# Fitting an antibody Fv to an HMA domain

A phenylalanine, flanked by glycines where a helix gave way to a loop, marked this site on an HMA domain-containing protein from Rhodospirillaceae. Every structure and binding effect described here was computed, not measured.

Target sequence: MTEQIFSVEGMTCGGCVASVERAILRVVPQARVTVELDSGRVGVTPPGDALAICDAVEAAGFGCKAA

Starting Fv: VH: EVQLVESGGGLVQPGGSLRLSCAASEFTFSKSNMSWVRQAPGKGLEWVSVIFSNGRTYYADSVKGRFTISRDNSKNTLYLQMNSLRAEDTGVYYCARQEGPLISYWGQGTLVTVSS VL: DIQMTQSPSSLSASVGDRVTITCQASQDIDLEVNWYQQKPGKAPKLLIFDASKLHTGVPSRFSASGSGTDFTFTISSLQPEDIATYYCHQFYKFPYTFGQGTRLEIK

This is the structural model for those sequences.
Amino acid sequence: MTEQIFSVEGMTCGGCVASVERAILRVVPQARVTVELDSGRVGVTPPGDALAICDAVEAAGFGCKAA
Amino acid sequence: EVQLVESGGGLVQPGGSLRLSCAASEFTFSKSNMSWVRQAPGKGLEWVSVIFSNGRTYYADSVKGRFTISRDNSKNTLYLQMNSLRAEDTGVYYCARQEGPLISYWGQGTLVTVSS
Amino acid sequence: DIQMTQSPSSLSASVGDRVTITCQASQDIDLEVNWYQQKPGKAPKLLIFDASKLHTGVPSRFSASGSGTDFTFTISSLQPEDIATYYCHQFYKFPYTFGQGTRLEIK
Repeated sequence: MTEQIFSVEGMTCGGCVASVERAILRVVPQARVTVELDSGRVGVTPPGDALAICDAVEAAGFGCKAA
Repeated sequence: EVQLVESGGGLVQPGGSLRLSCAASEFTFSKSNMSWVRQAPGKGLEWVSVIFSNGRTYYADSVKGRFTISRDNSKNTLYLQMNSLRAEDTGVYYCARQEGPLISYWGQGTLVTVSS
Repeated sequence: DIQMTQSPSSLSASVGDRVTITCQASQDIDLEVNWYQQKPGKAPKLLIFDASKLHTGVPSRFSASGSGTDFTFTISSLQPEDIATYYCHQFYKFPYTFGQGTRLEIK
């Protein structure tokens, strides 16, 4: 299955990872979400609506851009 | 320690304009998301706007089209341009640093009064 | 927009009392709630994030719980310095919204 990649800014703590994951799961409920804190790389499998994903991530307070 | 100092508040007539400034220090401003939150006298908190480090902006419905949030990273300064001011815009305006969903550091606020 | 409704609007309690404040969201907002304290004449201070997690340096007498639409904030043993107005805040979607506040006084 294809992994969809996002660049997410402002994730500086473990609690931030949980917030980003919850936001993404609201758009793609069955997704596997991977987070690389140091790089800000976030993977979503299977892919979802990139705009909807970034809107949810930004509402949680993190900058978001599809890779 | 994070420091946020608002300025530019004052008395203005309805329909007028003000520009608020927030001088930031003791953190990497260019990598931070910044918010404005206001509080009418004797009332609760109202979120006004956020600007992300990537430049994306969001506004409360009550201020869309009238207020513009902006930043100058070279001056470590956050701005709020307020146009077409109404009596209901009266309040203390707080500058805040936002860490993810956390509005974690707040200035002491600047008072805006919109009155004839 | 998501409305956050706090109860009660104000309360008085004695030092040592257990104090409970509730917040109800107009829709399911998962865990996306923070709690803030504002002492008279001061800027707000973050106490609780993600519905239940204590922010750094916050005393353990503060706690919170809930998910979905119903959220609870508790002070286990009220102290004189806890005189403040308390606000819940949703970050589920823009625009962010706060509850109307709960003013806490000591008897």

That phenylalanine was the target's Phe62, just past Glu58, Ala59 and Ala60, while another target helix presented Arg22 and Arg26. Below, binder residues are marked heavy or light, and unmarked ones are the target's. Numbering is sequential along each chain, not an antibody scheme. Each trial modified the reference, meaning the best design so far.

## The Phe62 loop and the neighbouring helices

Trial 1 combined heavy F52S, heavy P101N and light F94S, and the variant was predicted to bind far more weakly than the reference. Heavy Phe52 had rested against Glu58 and Gly61 through Gly63, heavy Pro101 against Ala60 and Phe62, and light Phe94 against Glu58 and Ala59. No reliable complex emerged, plausibly because small polar groups could not replace so much nonpolar surface.

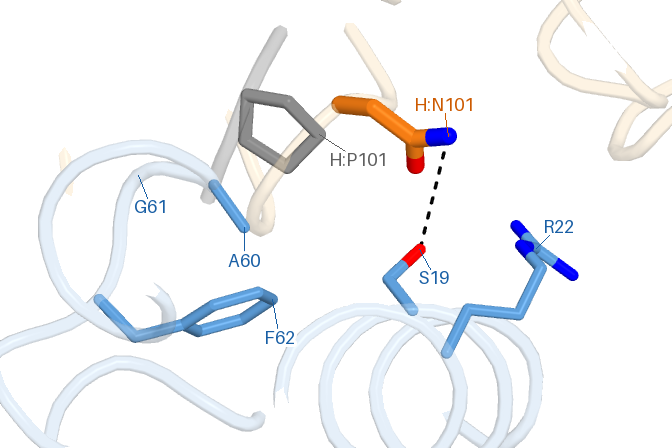
Heavy P101N near Ala60 and Phe62, with the old side chain gray, the new one orange and target residues blue. Here and below, any dashes link polar atoms that lie close in one sampled model; some don't hold up in repeat predictions, and the text doesn't count them.

With heavy N33L, F52W and S53V in trial 2, modelled binding seemed weaker than the reference's. The tryptophan hydrogen-bonded to the Phe62 backbone, but heavy Leu33 lost the hydrogen bond to the Gly61 backbone, heavy Val53 that to Glu9, and heavy Tyr58 that to Glu58. New packing at Cys13 and Gly15 apparently did not compensate.

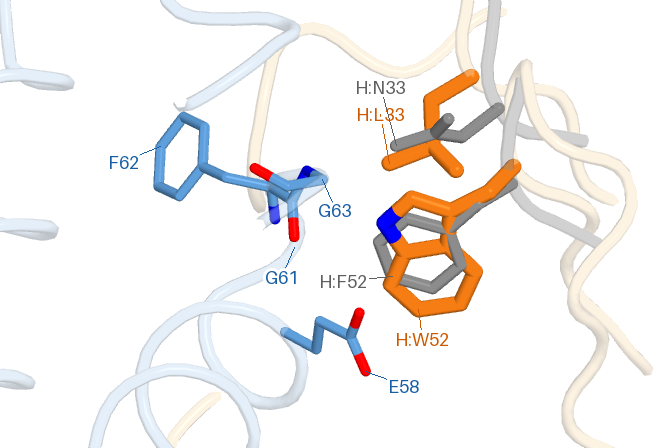
Heavy F52W and N33L beside Glu58, Gly61 and Phe62.

Trial 3 paired heavy Y58K with light E32D, and predicted affinity came out about even. The lysine gave up the hydrogen bond to Glu58, while the shorter aspartate stopped packing against Arg26 but kept the salt bridges to Arg22 and Arg26. Heavy Leu102 also met Cys13. The starting design remained the reference.

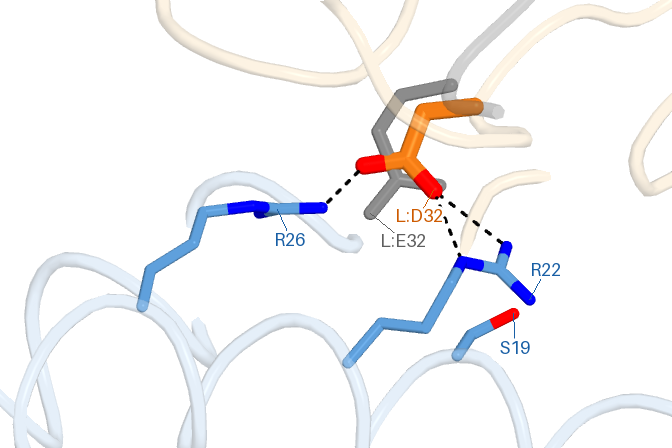
Light E32D beside Arg22 and Arg26.

## Heavy CDR2 and the Glu9 strand

Trial 4, heavy S53G and N54D with light D30Q, was computed to bind less strongly than the reference. The glycine removed the hydrogen bond to Glu9, and heavy Asp54 put a negative charge near that same glutamate, probably repelling it. Light Gln30 still reached Arg26, but through a hydrogen bond and packing instead of a salt bridge.

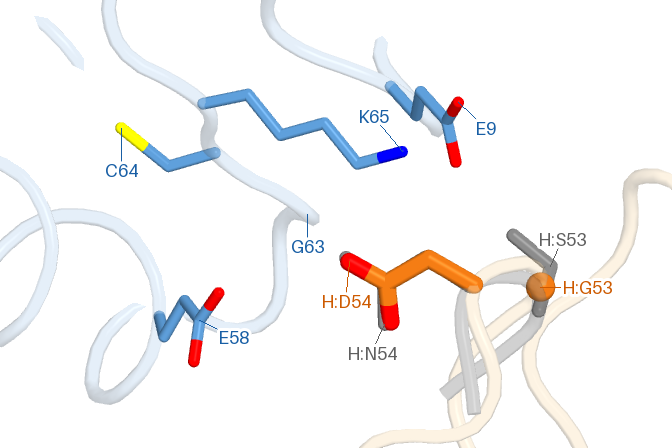
Heavy N54D and S53G near Glu9, Glu58 and Lys65.

For heavy S53H and light K93T in trial 5, the prediction was weaker binding. The histidine kept a hydrogen bond to Glu9 and added packing, and light position 93 only grazed Ala59 either way. Light Glu32 lost its packing against Arg26, but the contacts offered no clear explanation.

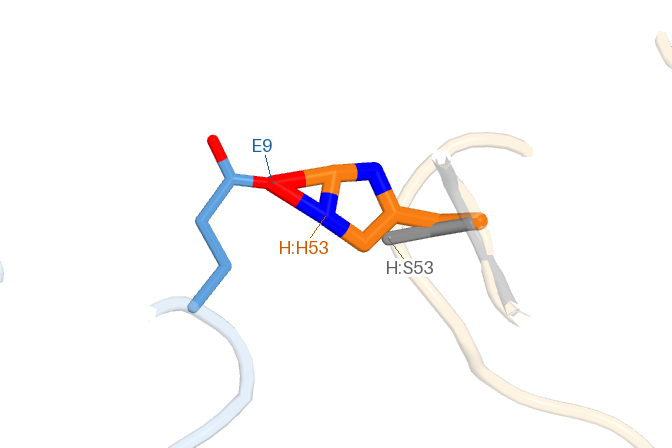
Heavy S53H beside Glu9.

## The heavy loops around Glu58 and Phe62

Trial 6 made heavy R56Y, heavy P101R and light Y92H, and computed binding strength looked far lower. Heavy Arg56 had formed a salt bridge with Glu58, and light Tyr92 had lain against Arg26. The variant could not be placed with confidence. Losing that bridge, or pushing a long cation toward Ala60 and Phe62, may have contributed.

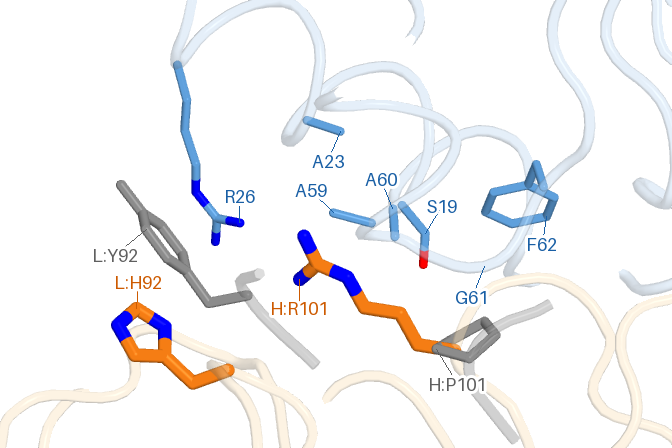
Heavy P101R and light Y92H with Arg26, Ala60 and Phe62.

In trial 7, heavy F52M and N54D with light K53Y came out behind the reference in predicted affinity. There was no dependable pose to inspect. Light Lys53 had hardly reached Ala18, so the likelier causes were the missing heavy Phe52 ring and an aspartate at a position near Glu9 and Glu58.

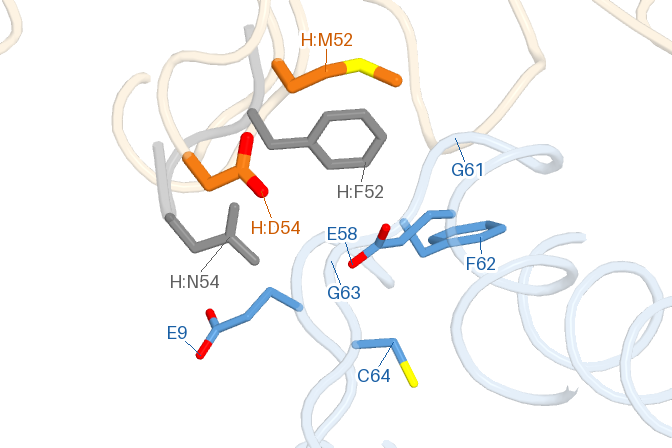
Heavy F52M and N54D near Glu9, Glu58 and Phe62.

Trial 8's variant, heavy G100P with light L31V, was expected to bind less strongly. The proline settled against Gly10, Gly61 and Phe62, where glycine had made little contact. However, heavy Pro101 lost its packing against Ala60, and the shorter light Val31 scarcely reached Arg22, so the new contacts may have cost more than they added.

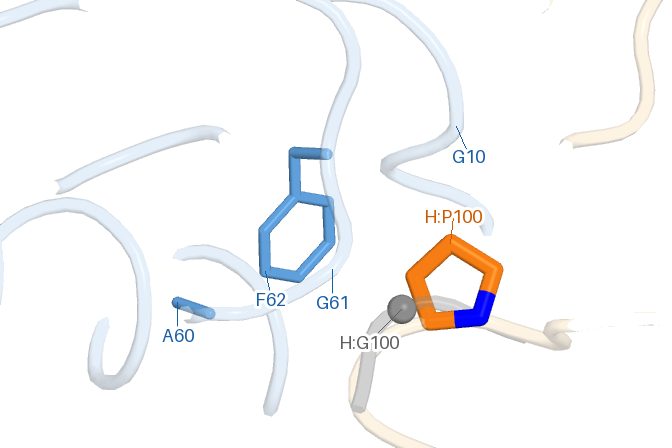
Heavy G100P beside Gly10, Gly61 and Phe62.

Trial 9 set heavy Y58K, light K93N and light P95T against the reference, and the variant was modelled as the weaker binder. The lysine again lost the Glu58 hydrogen bond. Polar contacts appeared at Asp55, Thr12 and Gly61, while packing was lost at Ala60, Arg22 and Arg26. Light Pro95 had no lasting target contact, so any effect of replacing it was probably through loop shape.

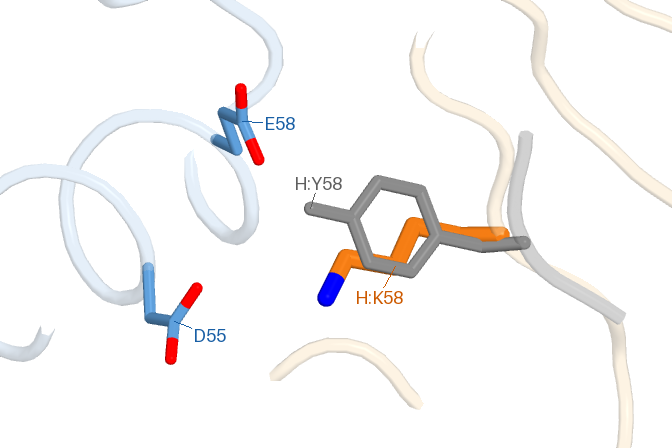
Heavy Y58K near Asp55 and Glu58.

## Heavy CDR3 and the light-chain contacts

With heavy G100L, light E32Q and light D50S in trial 10, predicted binding strength appeared far lower, and no trustworthy pose formed. Light Glu32 had paired with Arg22 and Arg26, and light Asp50 had paired with Arg22 and hydrogen-bonded to Ser19. Neutralizing them probably weakened the attraction to this basic helix, though the leucine could also have mattered.

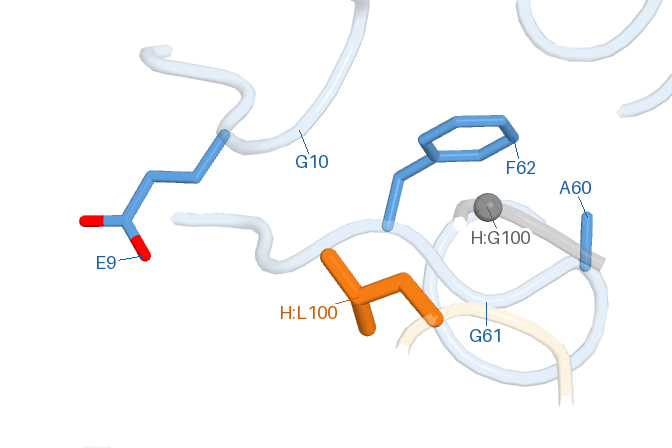
Heavy G100L near Gly10, Gly61 and Phe62.

Trial 11 introduced heavy G100R and P101L with light D50I, and computed affinity fell behind the reference. The arginine reached Gly10, Thr12 and Phe62, while the leucine kept Phe62 but lost Ala60. Light Ile50 traded Ser19 and Arg22 for packing at Gly15. Heavy Asn33 also let go of Gly61, and heavy Phe52 of Phe62, suggesting that the bulkier loop disturbed its neighbours.

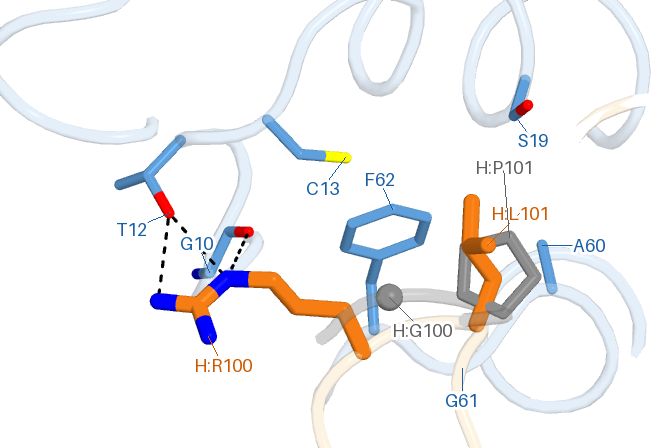
Heavy P101L and G100R with Gly10, Thr12, Ala60 and Phe62.

Light E32L and F94H, in trial 12, were predicted to give less binding than the reference. The leucine lay against Arg22 but could not form the glutamate's salt bridges, and the histidine kept Ala59 while losing Glu58. A new bridge from light Asp30 to Arg22 was apparently not enough.

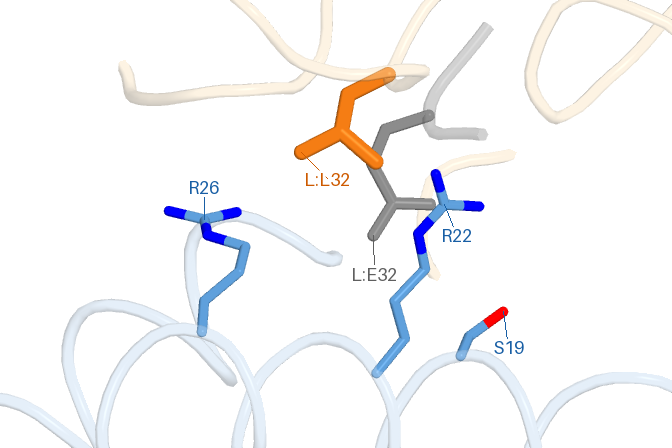
Light E32L beside Arg22 and Arg26.

For trial 13, with heavy F52L, heavy G100R and light Y96D, the prediction was much weaker binding. Light Tyr96 had covered Ala59 and hydrogen-bonded to its backbone, a job poorly suited to a short carboxylate. The heavy Phe52 ring was gone too, and without a credible pose the new contacts were unknown.

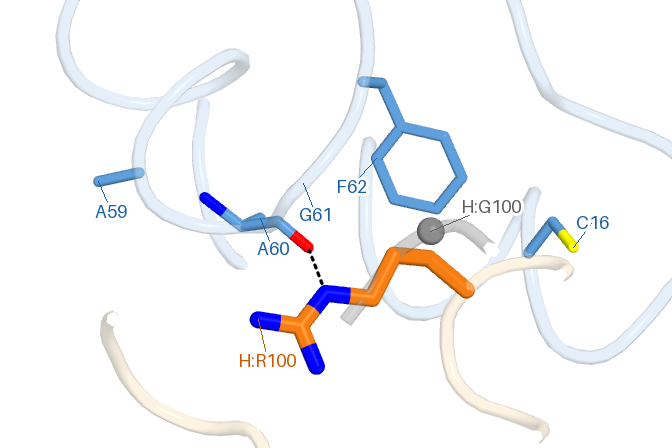
Heavy G100R near Ala60, Gly61 and Phe62.

Trial 14 combined heavy P101A with light L31I and E32D, and modelled binding seemed stronger than the reference's. Heavy Ala101 formed a backbone-to-backbone hydrogen bond with Ala60, plausibly using the amide hydrogen that proline lacks. Light Ile31 still lay against Arg22, and light Asp32 kept the arginine salt bridges. The alanine was a likely contributor, though never tested alone. All three substitutions entered the new reference.

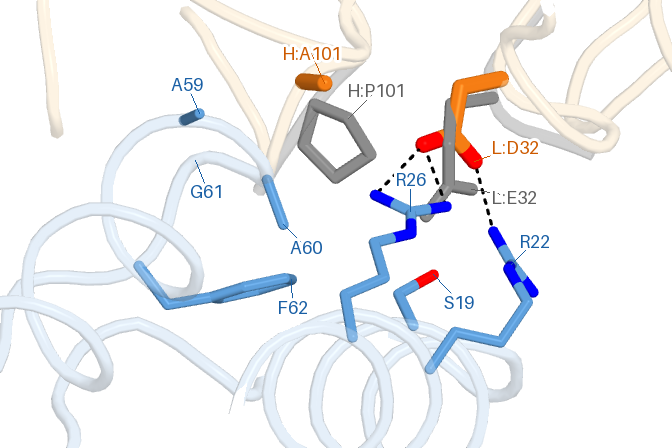
Heavy P101A and light E32D with Arg22, Arg26, Ala60 and Phe62.

## The Glu58 to Phe62 segment

In trial 15, heavy F52Q and Y58I with light I31T came out far behind that reference in predicted affinity. No convincing complex was found. Both replaced rings had leaned on Glu58, heavy Tyr58 also hydrogen-bonding to it, and light Ile31 had covered Arg22. The smaller replacements probably left these surfaces poorly matched.

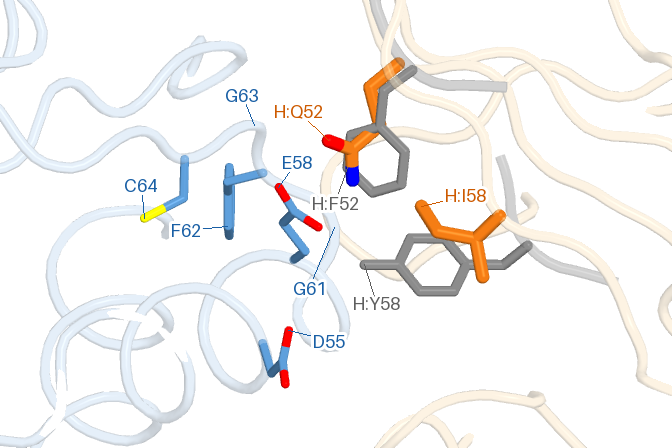
Heavy F52Q and Y58I near Glu58, Gly61 and Phe62.

Trial 16, heavy Y58H and G100T, was computed to bind far more strongly than the reference. Unlike the earlier lysine, histidine preserved the hydrogen bond to Glu58. The threonine nestled against Phe62, and heavy Asn54 gained contact with Lys65, although light Asp50 lost its Arg22 salt bridge. Proline and arginine had also reached Phe62 in weaker-ranked variants, so threonine's modest size or its accompanying substitutions may have mattered. Both changes were carried forward, their separate shares unknown.

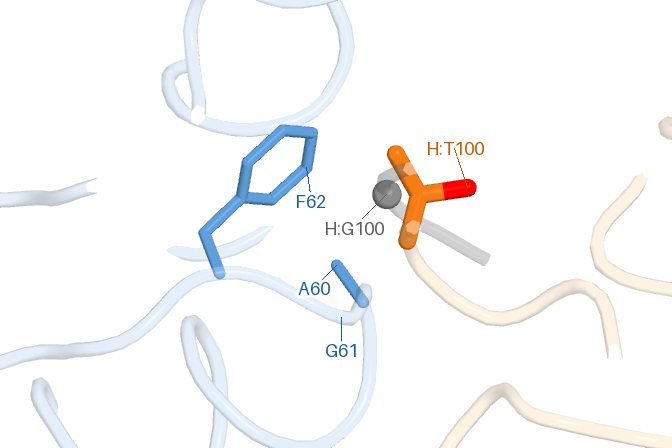
Heavy G100T beside Ala60, Gly61 and Phe62.

## The light loops at Arg26 and Ala59

Trial 17 made heavy T100G with light Y92L and Y96W, and the variant was predicted to bind more weakly than the updated reference. The leucine still met Arg26, and the tryptophan reproduced the tyrosine's contacts with Ala59. The clearest loss was heavy Thr100's packing against Phe62, which supported a role for it without isolating it.

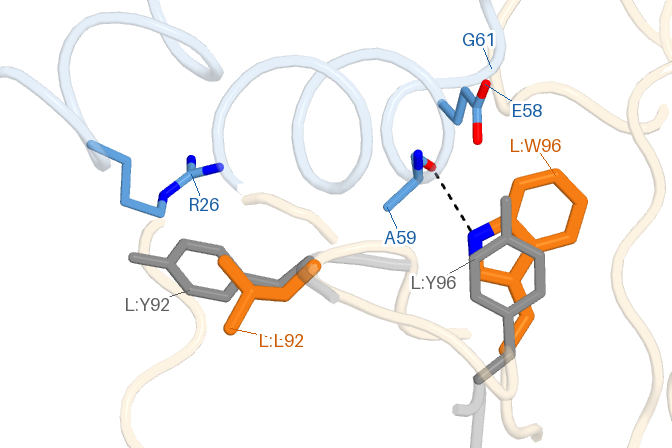
Light Y96W and Y92L with Arg26 and Ala59.

With light D30S and Y92I in trial 18, computed binding strength seemed lower. Light Asp30 had bridged to Arg22 and Arg26, whereas the serine only brushed them. The isoleucine stayed against Arg26, so lost charge pairing was the simplest explanation, although a flat ring may also suit arginine better.

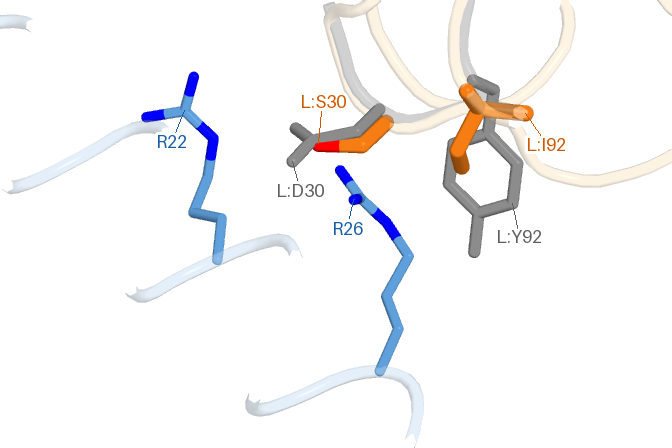
Light Y92I and D30S beside Arg22 and Arg26.

## The whole interface

The best design came from trial 16 and carried heavy Y58H, G100T and P101A with light L31I and E32D. It was predicted to bind far better than the start, with a confidently modelled interface.

Final Fv: VH: EVQLVESGGGLVQPGGSLRLSCAASEFTFSKSNMSWVRQAPGKGLEWVSVIFSNGRTHYADSVKGRFTISRDNSKNTLYLQMNSLRAEDTGVYYCARQETALISYWGQGTLVTVSS VL: DIQMTQSPSSLSASVGDRVTITCQASQDIDIDVNWYQQKPGKAPKLLIFDASKLHTGVPSRFSASGSGTDFTFTISSLQPEDIATYYCHQFYKFPYTFGQGTRLEIK

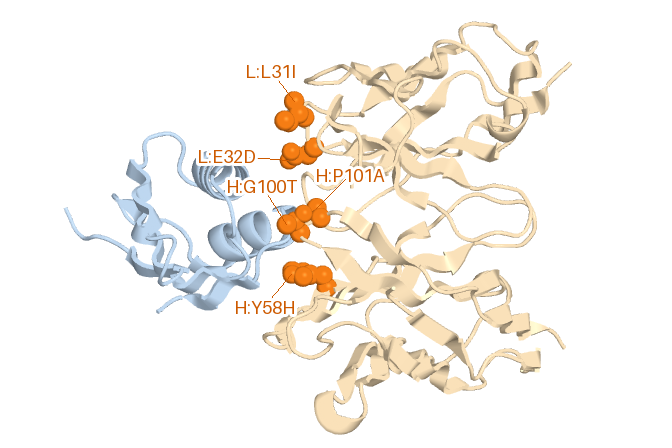
The final complex, with the target pale blue, the binder pale orange and side chains that differ from the start as orange spheres.

The predictions favored aromatic cover over the target's Glu58 to Gly63 stretch, supplied by heavy Phe52, light Phe94 and light Tyr96, with compact heavy Thr100 and Ala101 against Phe62 and Ala60. Around that centre they favored complementary polar groups: heavy Arg56 for Asp55 and Glu58, hydrogen-bond donors at heavy 53 and 58 for Glu9 and Glu58, and acids at light 30 and 32, alongside light Tyr92, for the arginine helix.

Because substitutions always came in groups, these preferences remained inferences. The predictions argued against replacing heavy Phe52, placing an acid near Glu9, putting long side chains at heavy 100 or 101, and neutralizing the light-chain acids facing Arg22 and Arg26.